Mutating a nanobody against an archaeal acetate–CoA ligase

The target, from the alpha subunit of acetate–CoA ligase [ADP-forming] II: MNVAVIGASADRKKYGNKAVRAWIAAGHSVYPVNPKENEIEGIRCYKSISEIPVNVDVATLYLPPSAAVLALDQIAEKKVGLVYVNPGVESPELSAKGKTLKLRLINACSILAAGQDPEKL

The starting nanobody: QVQLQESGGGLVQAGGSLRLSCAASGSISGSVDMGWYRQAPGKQRELVAAISSRGYTYYANSVKGRFTISRDNAANTVYLQMNSLKPEDTAVYYCNVLVLPPLVDFRRYWGQGTQVTVSS

Co-folded model of the target and the binder:
Amino acid sequence: MNVAVIGASADRKKYGNKAVRAWIAAGHSVYPVNPKENEIEGIRCYKSISEIPVNVDVATLYLPPSAAVLALDQIAEKKVGLVYVNPGVESPELSAKGKTLKLRLINACSILAAGQDPEKL
Amino acid sequence: QVQLQESGGGLVQAGGSLRLSCAASGSISGSVDMGWYRQAPGKQRELVAAISSRGYTYYANSVKGRFTISRDNAANTVYLQMNSLKPEDTAVYYCNVLVLPPLVDFRRYWGQGTQVTVSS
């Protein structure tokens, strides 16, 4: 599947980096998104999900709650099938907007959902 | 349909320990993550700990090193050992099961919650 890591990080200690490595290890095509980075883990990093040139099956959010709320508009426009809302990203506003946009939001650790061990990344 | 049965909450002094249990019953197929969420009055619900069917774990930074999640796959039961409890751990703790047969199709089940109160 094509997986967008939104709020990806160049810092290998952060979950936004661990997630890039986890979804690669799970055998998926990974598209990091961070407007402040050109490359993450040797992979082209996109400024926004809209710039990804393929369909996105899964998006996983590693953003502050307010930024995540703003990102949902582009996620909906990209017609993403499933959105992981990782720990620390959740908010009542995010949940409400997701319902309005008819997005499938899962509040979960996406690294565990990918079958990977966050402690070994 | 999955049913969840929680136990083990209560009142404890700071520095104390509690062990939460949650037994899942019903027909479960696919990948199953189990975990614990908590919600304090006036605060957002937060994921505390989760454990995958392969035994891989996640912990919130606020509980890492103090809480241990484990599961008994034969009994479909998840446990949360809570040590060195602090007043800020006071919340309703909810058991959660996430069934992930394919990655884009999921079902989520919640327990009724168990109160944990940590006095100073």
């Amino acid at each position: 599947m094509n997986v967008a890591v939104i709020g990806a990080s160049a810092d290998r200690k952060k979950y936004g980096n661990k997630a890039v490595r986890a979804w690669i290890a799970a055998g998926h095509s990974v598209y990091p998104v961070n407007p402040k980075e050109n490359e993450i883990e040797g992979i082209r990093c996109y400024k926004s999900i809209s710039e990804i040139p393929v369909n996105v099956d899964v998006a996983t959010l590693y953003l502050p709650p307010s930024a995540a709320v703003l990102a949902l508009d582009q996620i909906a426009e990209k017609k993403v099938g499933l959105v992981y809302v990782n720990p620390g990203v959740e908010s009542p506003e995010l949940s409400a907007k997701g319902k309005t946009l008819k997005l499938r939001l899962i509040n979960a650790c996406s690294i565990l959902a990918a079958g990977q061990d966050p402690e070994k990344l | 349909q999955v049913q969840l049965q929680e136990s083990g909450g209560g009142l404890v002094q700071a520095g104390g320990s509690l062990r939460l249990s949650c037994a899942a019953s019903g027909s479960i197929s696919g990948s199953v993550d189990m975990g614990w969420y908590r919600q304090a009055p006036g605060k957002q619900r937060e994921l505390v700990a989760a454990i995958s069917s392969r035994g891989y774990t996640y912990y919130a930074n606020s509980v890492k090193g103090r809480f241990t999640i484990s599961r008994d796959n034969a009994a479909n039961t998840v446990y949360l050992q809570m040590n060195s409890l602090k007043p800020e751990d006071t919340a309703v703790y909810y058991c959660n099961v996430l069934v992930l047969p394919p990655l884009v199709d999921f079902r989520r089940y919640w327990g009724q919650g168990t109160q944990v109160t940590v006095s100073s």

Residues are numbered sequentially along each chain, not by an antibody scheme. The site includes the target's strand residues Leu82 and Arg104 through Asn107, which meet the binder's CDR3, and the helix and loop from Leu112 to Glu119, which lie largely against CDR2. All structures and changes in binding here are predicted, not measured.

Each round mutates the working design, the best so far, and is judged against it. Mutations always refer to the binder.

Is the Y58L/V104W variant predicted to bind the target more weakly than the starting design, or more strongly?

Result: More weakly, by prediction. In CDR2, Tyr58 originally rests against the target's Tyr15, Pro87, Cys109 and Leu112, while Val104 in CDR3 makes a backbone hydrogen bond to the target's Arg104. The variant cannot be placed reliably, so its contacts are unknown. Either losing the broad ring or adding the bulky one could be responsible.

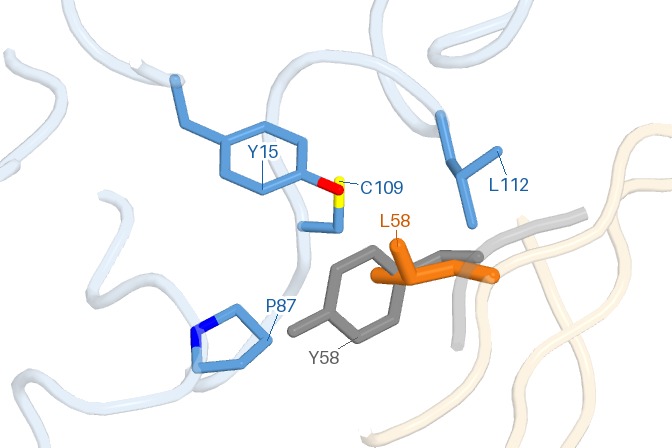
Y58L beside the target's Tyr15, Pro87, Cys109 and Leu112, with the old side chain gray, the new one orange and target residues blue. In every panel, a dashed line is a polar contact in that particular model; a bond that most other predictions lack is treated as absent in the text.

Is complex formation favoured or disfavoured by L103Y/R108D?

Result: Strongly disfavoured, the prediction says. Both positions are in CDR3, where Leu103 touches the target's Met1 and Arg108 hydrogen-bonds to the backbone of its Asn107. Aspartate is shorter than arginine and cannot donate that bond, but with paired mutations and no dependable pose, the cause stays open.

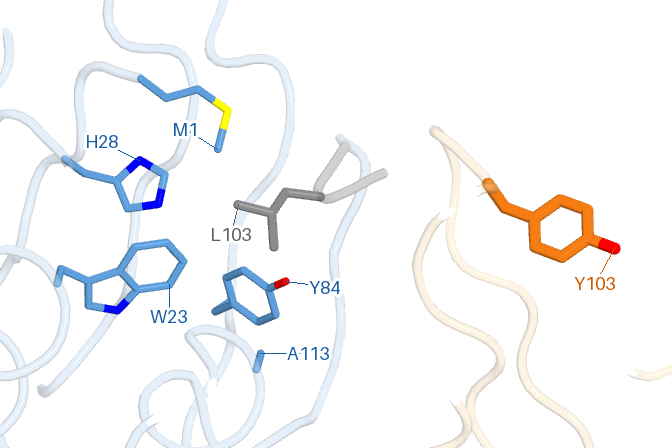
L103Y laid onto the earlier pose, near the target's Met1, Trp23, His28, Tyr84 and Ala113.

What is the predicted effect of V104W/R108E on complex formation?

Result: It is predicted to be heavily disfavoured. Again no trustworthy pose emerges. Glutamate reaches further than aspartate but still reverses the charge of Arg108 and cannot donate to the target's Asn107 backbone. The accompanying tryptophan may also contribute.

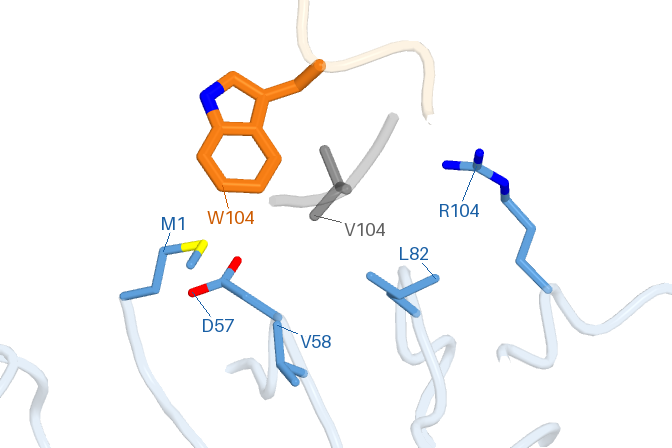
V104W laid onto the earlier pose, among the target's Met1, Asp57, Val58, Leu82 and Arg104.

Could S31N/L103P give the binder a tighter predicted hold?

Result: Yes, a much tighter predicted hold. In CDR1, Ser31 has no steady contact, whereas Asn31 grazes the target's Ala113. Pro103 gives up the leucine's contact with the target's Met1. The framework's Gln44 also trades contact with the target's Pro92 for a hydrogen bond to its Glu90 backbone.

These small changes hardly explain the gain. Proline may stiffen CDR3 in a useful shape, though neither mutation is tested alone. Both enter the working design.

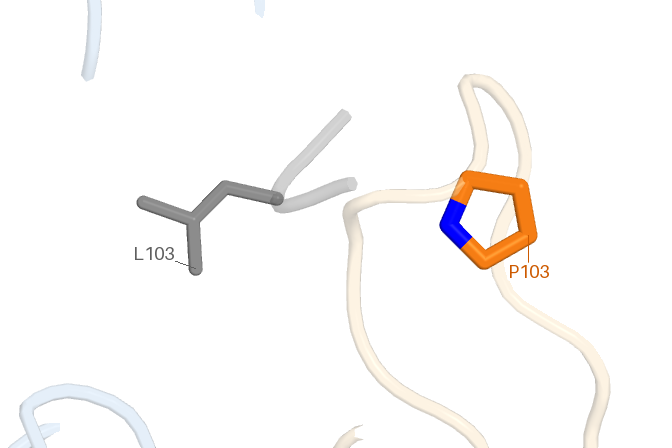
L103P with the old binder laid onto the new pose, and no target residue close enough to draw.

Is Y56N/L98W predicted to bind more weakly than the working design, or more strongly?

Result: Far more weakly, as modelled. Tyr56 in CDR2 lies along the target's Gly115, Gln116 and Asp117, and Leu98 in CDR3 meets its Ile106. The variant's placement is uncertain. Asparagine may cover too little of the loop, or tryptophan may crowd the strand.

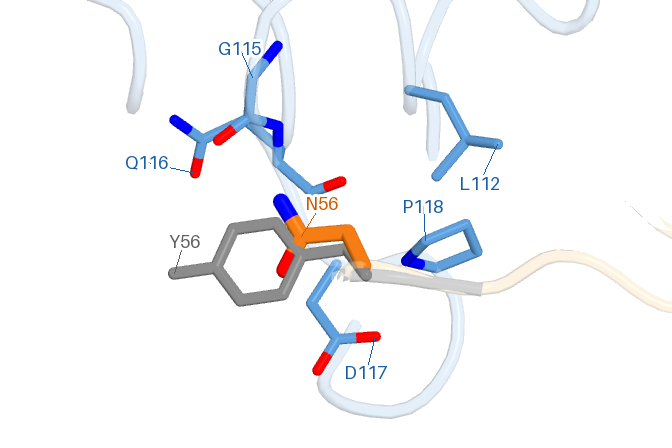
Y56N laid onto the earlier pose, beside the target's Leu112 and Gly115 through Pro118.

Does Y58L/R108L favour or disfavour complex formation?

Result: It is computed to disfavour it sharply. Leu58 keeps the target's Tyr15 and Cys109 but misses Pro87 and Leu112. Leu108 rests against the target's Ile106 and Asn107 without the arginine's hydrogen bond. A new bond from the binder's Asp33 to the target's Ala113 backbone does not rescue the design. Both leucines give something up, and their costs cannot be separated.

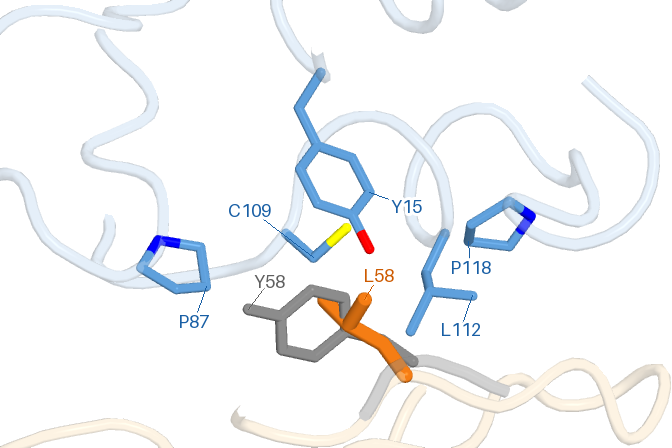
Y58L near the target's Tyr15, Pro87, Cys109, Leu112 and Pro118.

What should Y56R do to complex formation?

Result: Complex formation is predicted to be greatly disfavoured. Arginine might seem a natural partner for the target's Asp117, yet this mutation alone leaves no convincing pose. The target's loop from Gly115 to Asp117 probably suits a flat ring better than a flexible, charged chain.

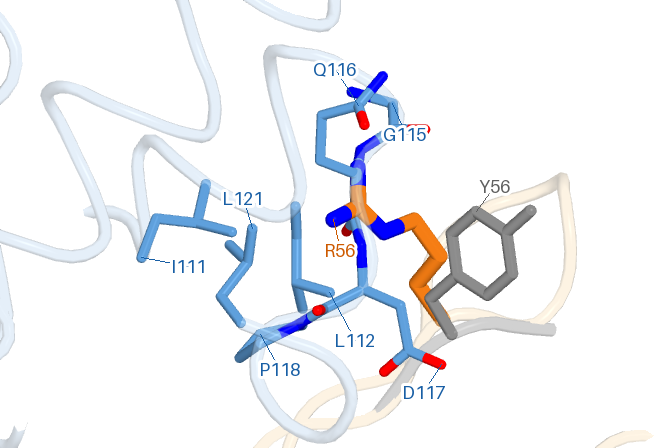
Y56R laid onto the earlier pose, near the target's Leu112, Gly115, Gln116, Asp117 and Pro118.

Could D105T tighten the binder's predicted hold?

Result: No, the modelled hold is looser. Asp105 in CDR3 forms a salt bridge with the target's Arg104, which neutral threonine only brushes. The lost charge pairing is a plausible cause, and a new contact between the binder's Pro103 and the target's Met1 does not compensate.

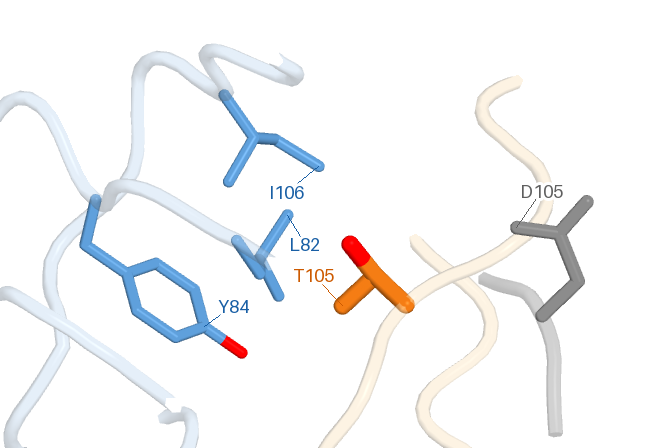
D105T with the old binder laid onto the new pose, near the target's Leu82, Tyr84 and Ile106.

Is the A50M variant expected to be a weaker binder, or a stronger one?

Result: Much weaker, by prediction. Ala50 in CDR2 just reaches the target's Leu112, and methionine makes fuller contact. However, the binder's Leu98 loses the target's Ile106, and its Gln44 shifts from Glu90 back to Pro92. The longer side chain may act as a wedge, improving one contact while disturbing others.

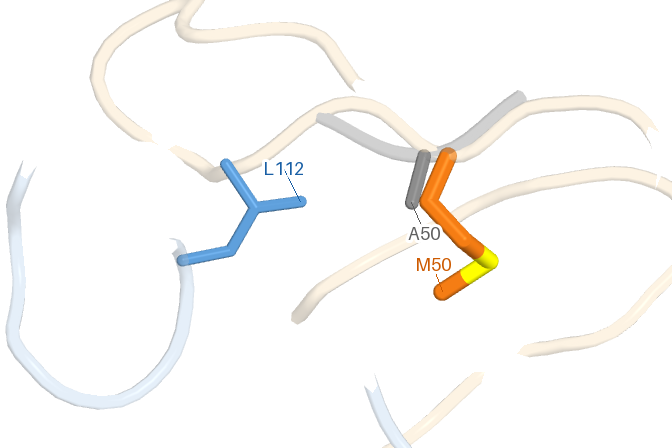
A50M beside the target's Leu112.

Is complex formation favoured or disfavoured by V104W alone?

Result: Strongly disfavoured in the model. Trp104 keeps the backbone hydrogen bond to the target's Arg104 and adds contacts with its Met1, Asp57, Val58, Gly81 and Leu82. The extra contact therefore does not explain the outcome. The large ring may be awkward to accommodate, which would also fit both earlier variants carrying it.

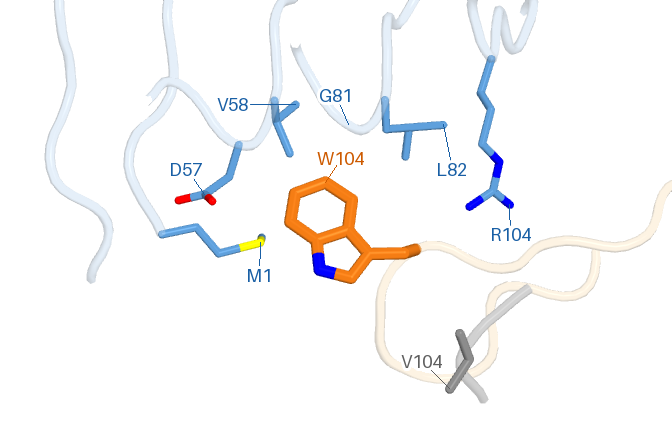
V104W with the old binder laid onto the new pose, among the target's Met1, Asp57, Val58, Gly81, Leu82 and Arg104.

How is P101L predicted to affect complex formation?

Result: It is predicted to leave it about the same. Pro101 in CDR3 only skims the target's Leu82 and Tyr84, and leucine makes no lasting contact. The position seems to contribute little, and the working design keeps proline.

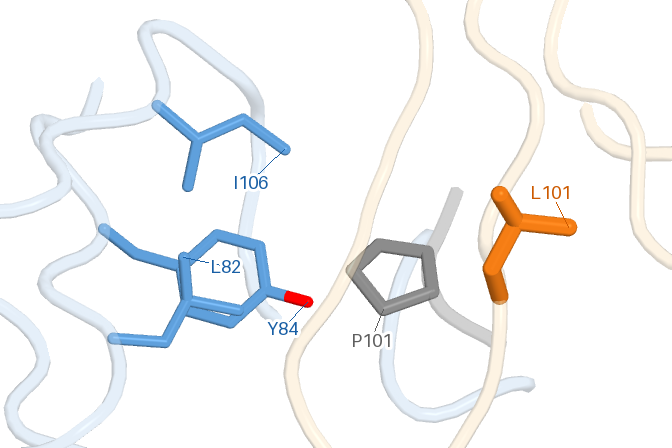
P101L near the target's Leu82, Tyr84 and Ile106.

Could Y56F give the binder a firmer modelled grip?

Result: No, the computed grip stays similar. Phenylalanine covers the target's Gly115, Gln116 and Asp117 just as tyrosine does. Given the asparagine and arginine variants, this suggests that the ring matters and the hydroxyl is dispensable. Elsewhere, the binder's Pro103 meets the target's Met1 and its Asp105 loses the salt bridge, so that bridge may not fully explain D105T. Tyr56 stays.

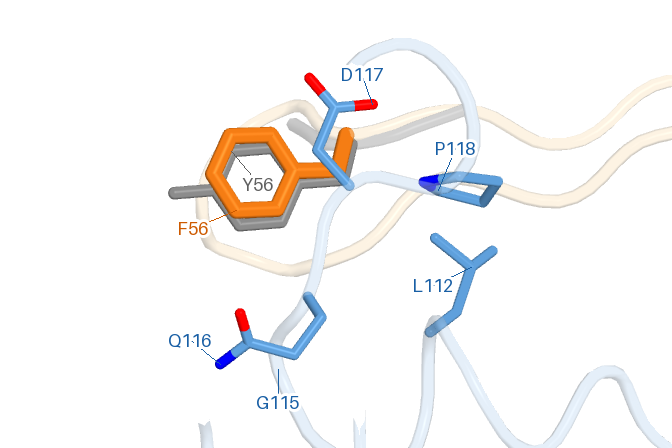
Y56F beside the target's Leu112, Gly115, Gln116, Asp117 and Pro118.

Is L100A predicted to bind more weakly or more strongly?

Result: Far more weakly, the prediction suggests. Leu100 in CDR3 sits against the target's Ala113, and trimming it to a methyl group leaves no reliable pose. The leucine probably supplies important hydrophobic contact, and may also support its own loop.

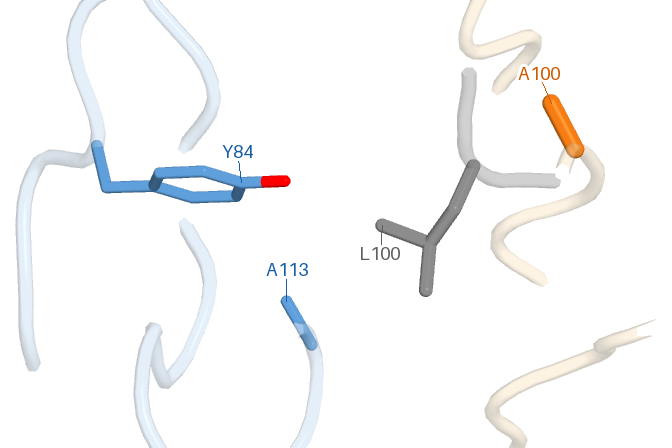
L100A near the target's Tyr84 and Ala113.

Does D33L favour or disfavour complex formation?

Result: It is predicted to favour it. Asp33 in CDR1 makes only glancing contact with the target's Leu112 and Ala113, while leucine settles against both. The binder's Asn31 also gains a hydrogen bond to the target's Ala113 backbone. A nonpolar side chain likely suits this patch better than a charge that is costly to strip of water. D33L joins the working design.

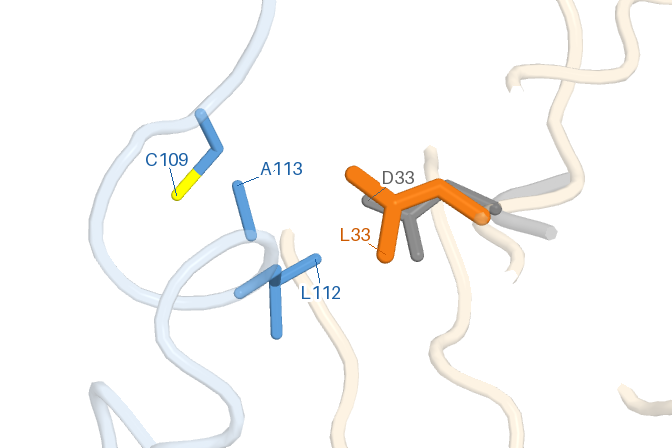
D33L beside the target's Cys109, Leu112 and Ala113.

What is the predicted outcome of S52N/V99I for complex formation?

Result: Complex formation is predicted to be favoured. Ser52 in CDR2 hardly reaches the target's Leu112. Asn52 rests against it and hydrogen-bonds to the backbones of the target's Leu112 and Gln116, although the binder's Tyr56 loses contact with Gly115. Position 99 in CDR3 has no steady contact before or after. The new bonds are an appealing explanation, but Ile99 could help indirectly. Both mutations are kept.

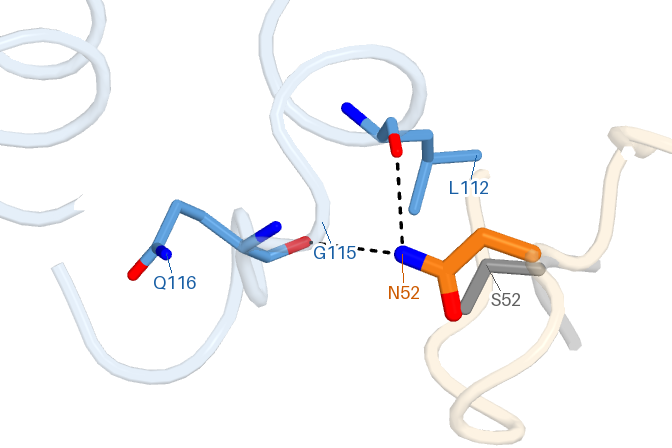
S52N beside the target's Leu112, Gly115 and Gln116.

The best design overall carries S31N/D33L/S52N/V99I/L103P. It has a confidently modelled interface and is predicted to bind far better than the start.

Its sequence: QVQLQESGGGLVQAGGSLRLSCAASGSISGNVLMGWYRQAPGKQRELVAAINSRGYTYYANSVKGRFTISRDNAANTVYLQMNSLKPEDTAVYYCNVLILPPPVDFRRYWGQGTQVTVSS

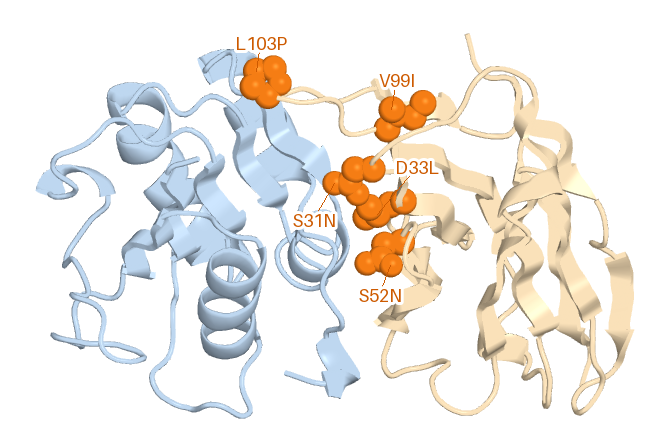
The final complex, with the target pale blue, the binder pale orange and the mutated side chains as orange spheres.

For this target, the predictions favour nonpolar cover over its Leu112 and Ala113, supplied by the binder's Leu33, Leu100 and Tyr58. Around that patch, the binder's Asn31, Asn52 and Arg54 hydrogen-bond to the target's backbone, and position 56 does best with an aromatic ring.

Along the target's strands, the favoured design places Leu98 and Phe106 against the target's Ile106, with Tyr37 and Arg108 bonding to its Asn107 backbone. The binder's Asp105 and Lys64 pair with the target's Arg104 and Glu119, respectively. Tyr58 and Arg108 look worth keeping, and Pro103 is worth carrying along with Asn31, though each was changed only as part of a pair.

The predictions argue against methionine at binder position 50, tryptophan at 104, arginine at 56, alanine at 100 and threonine at 105. They reward a side chain that matches the chemistry and space available, and simply touching more of the target is not enough.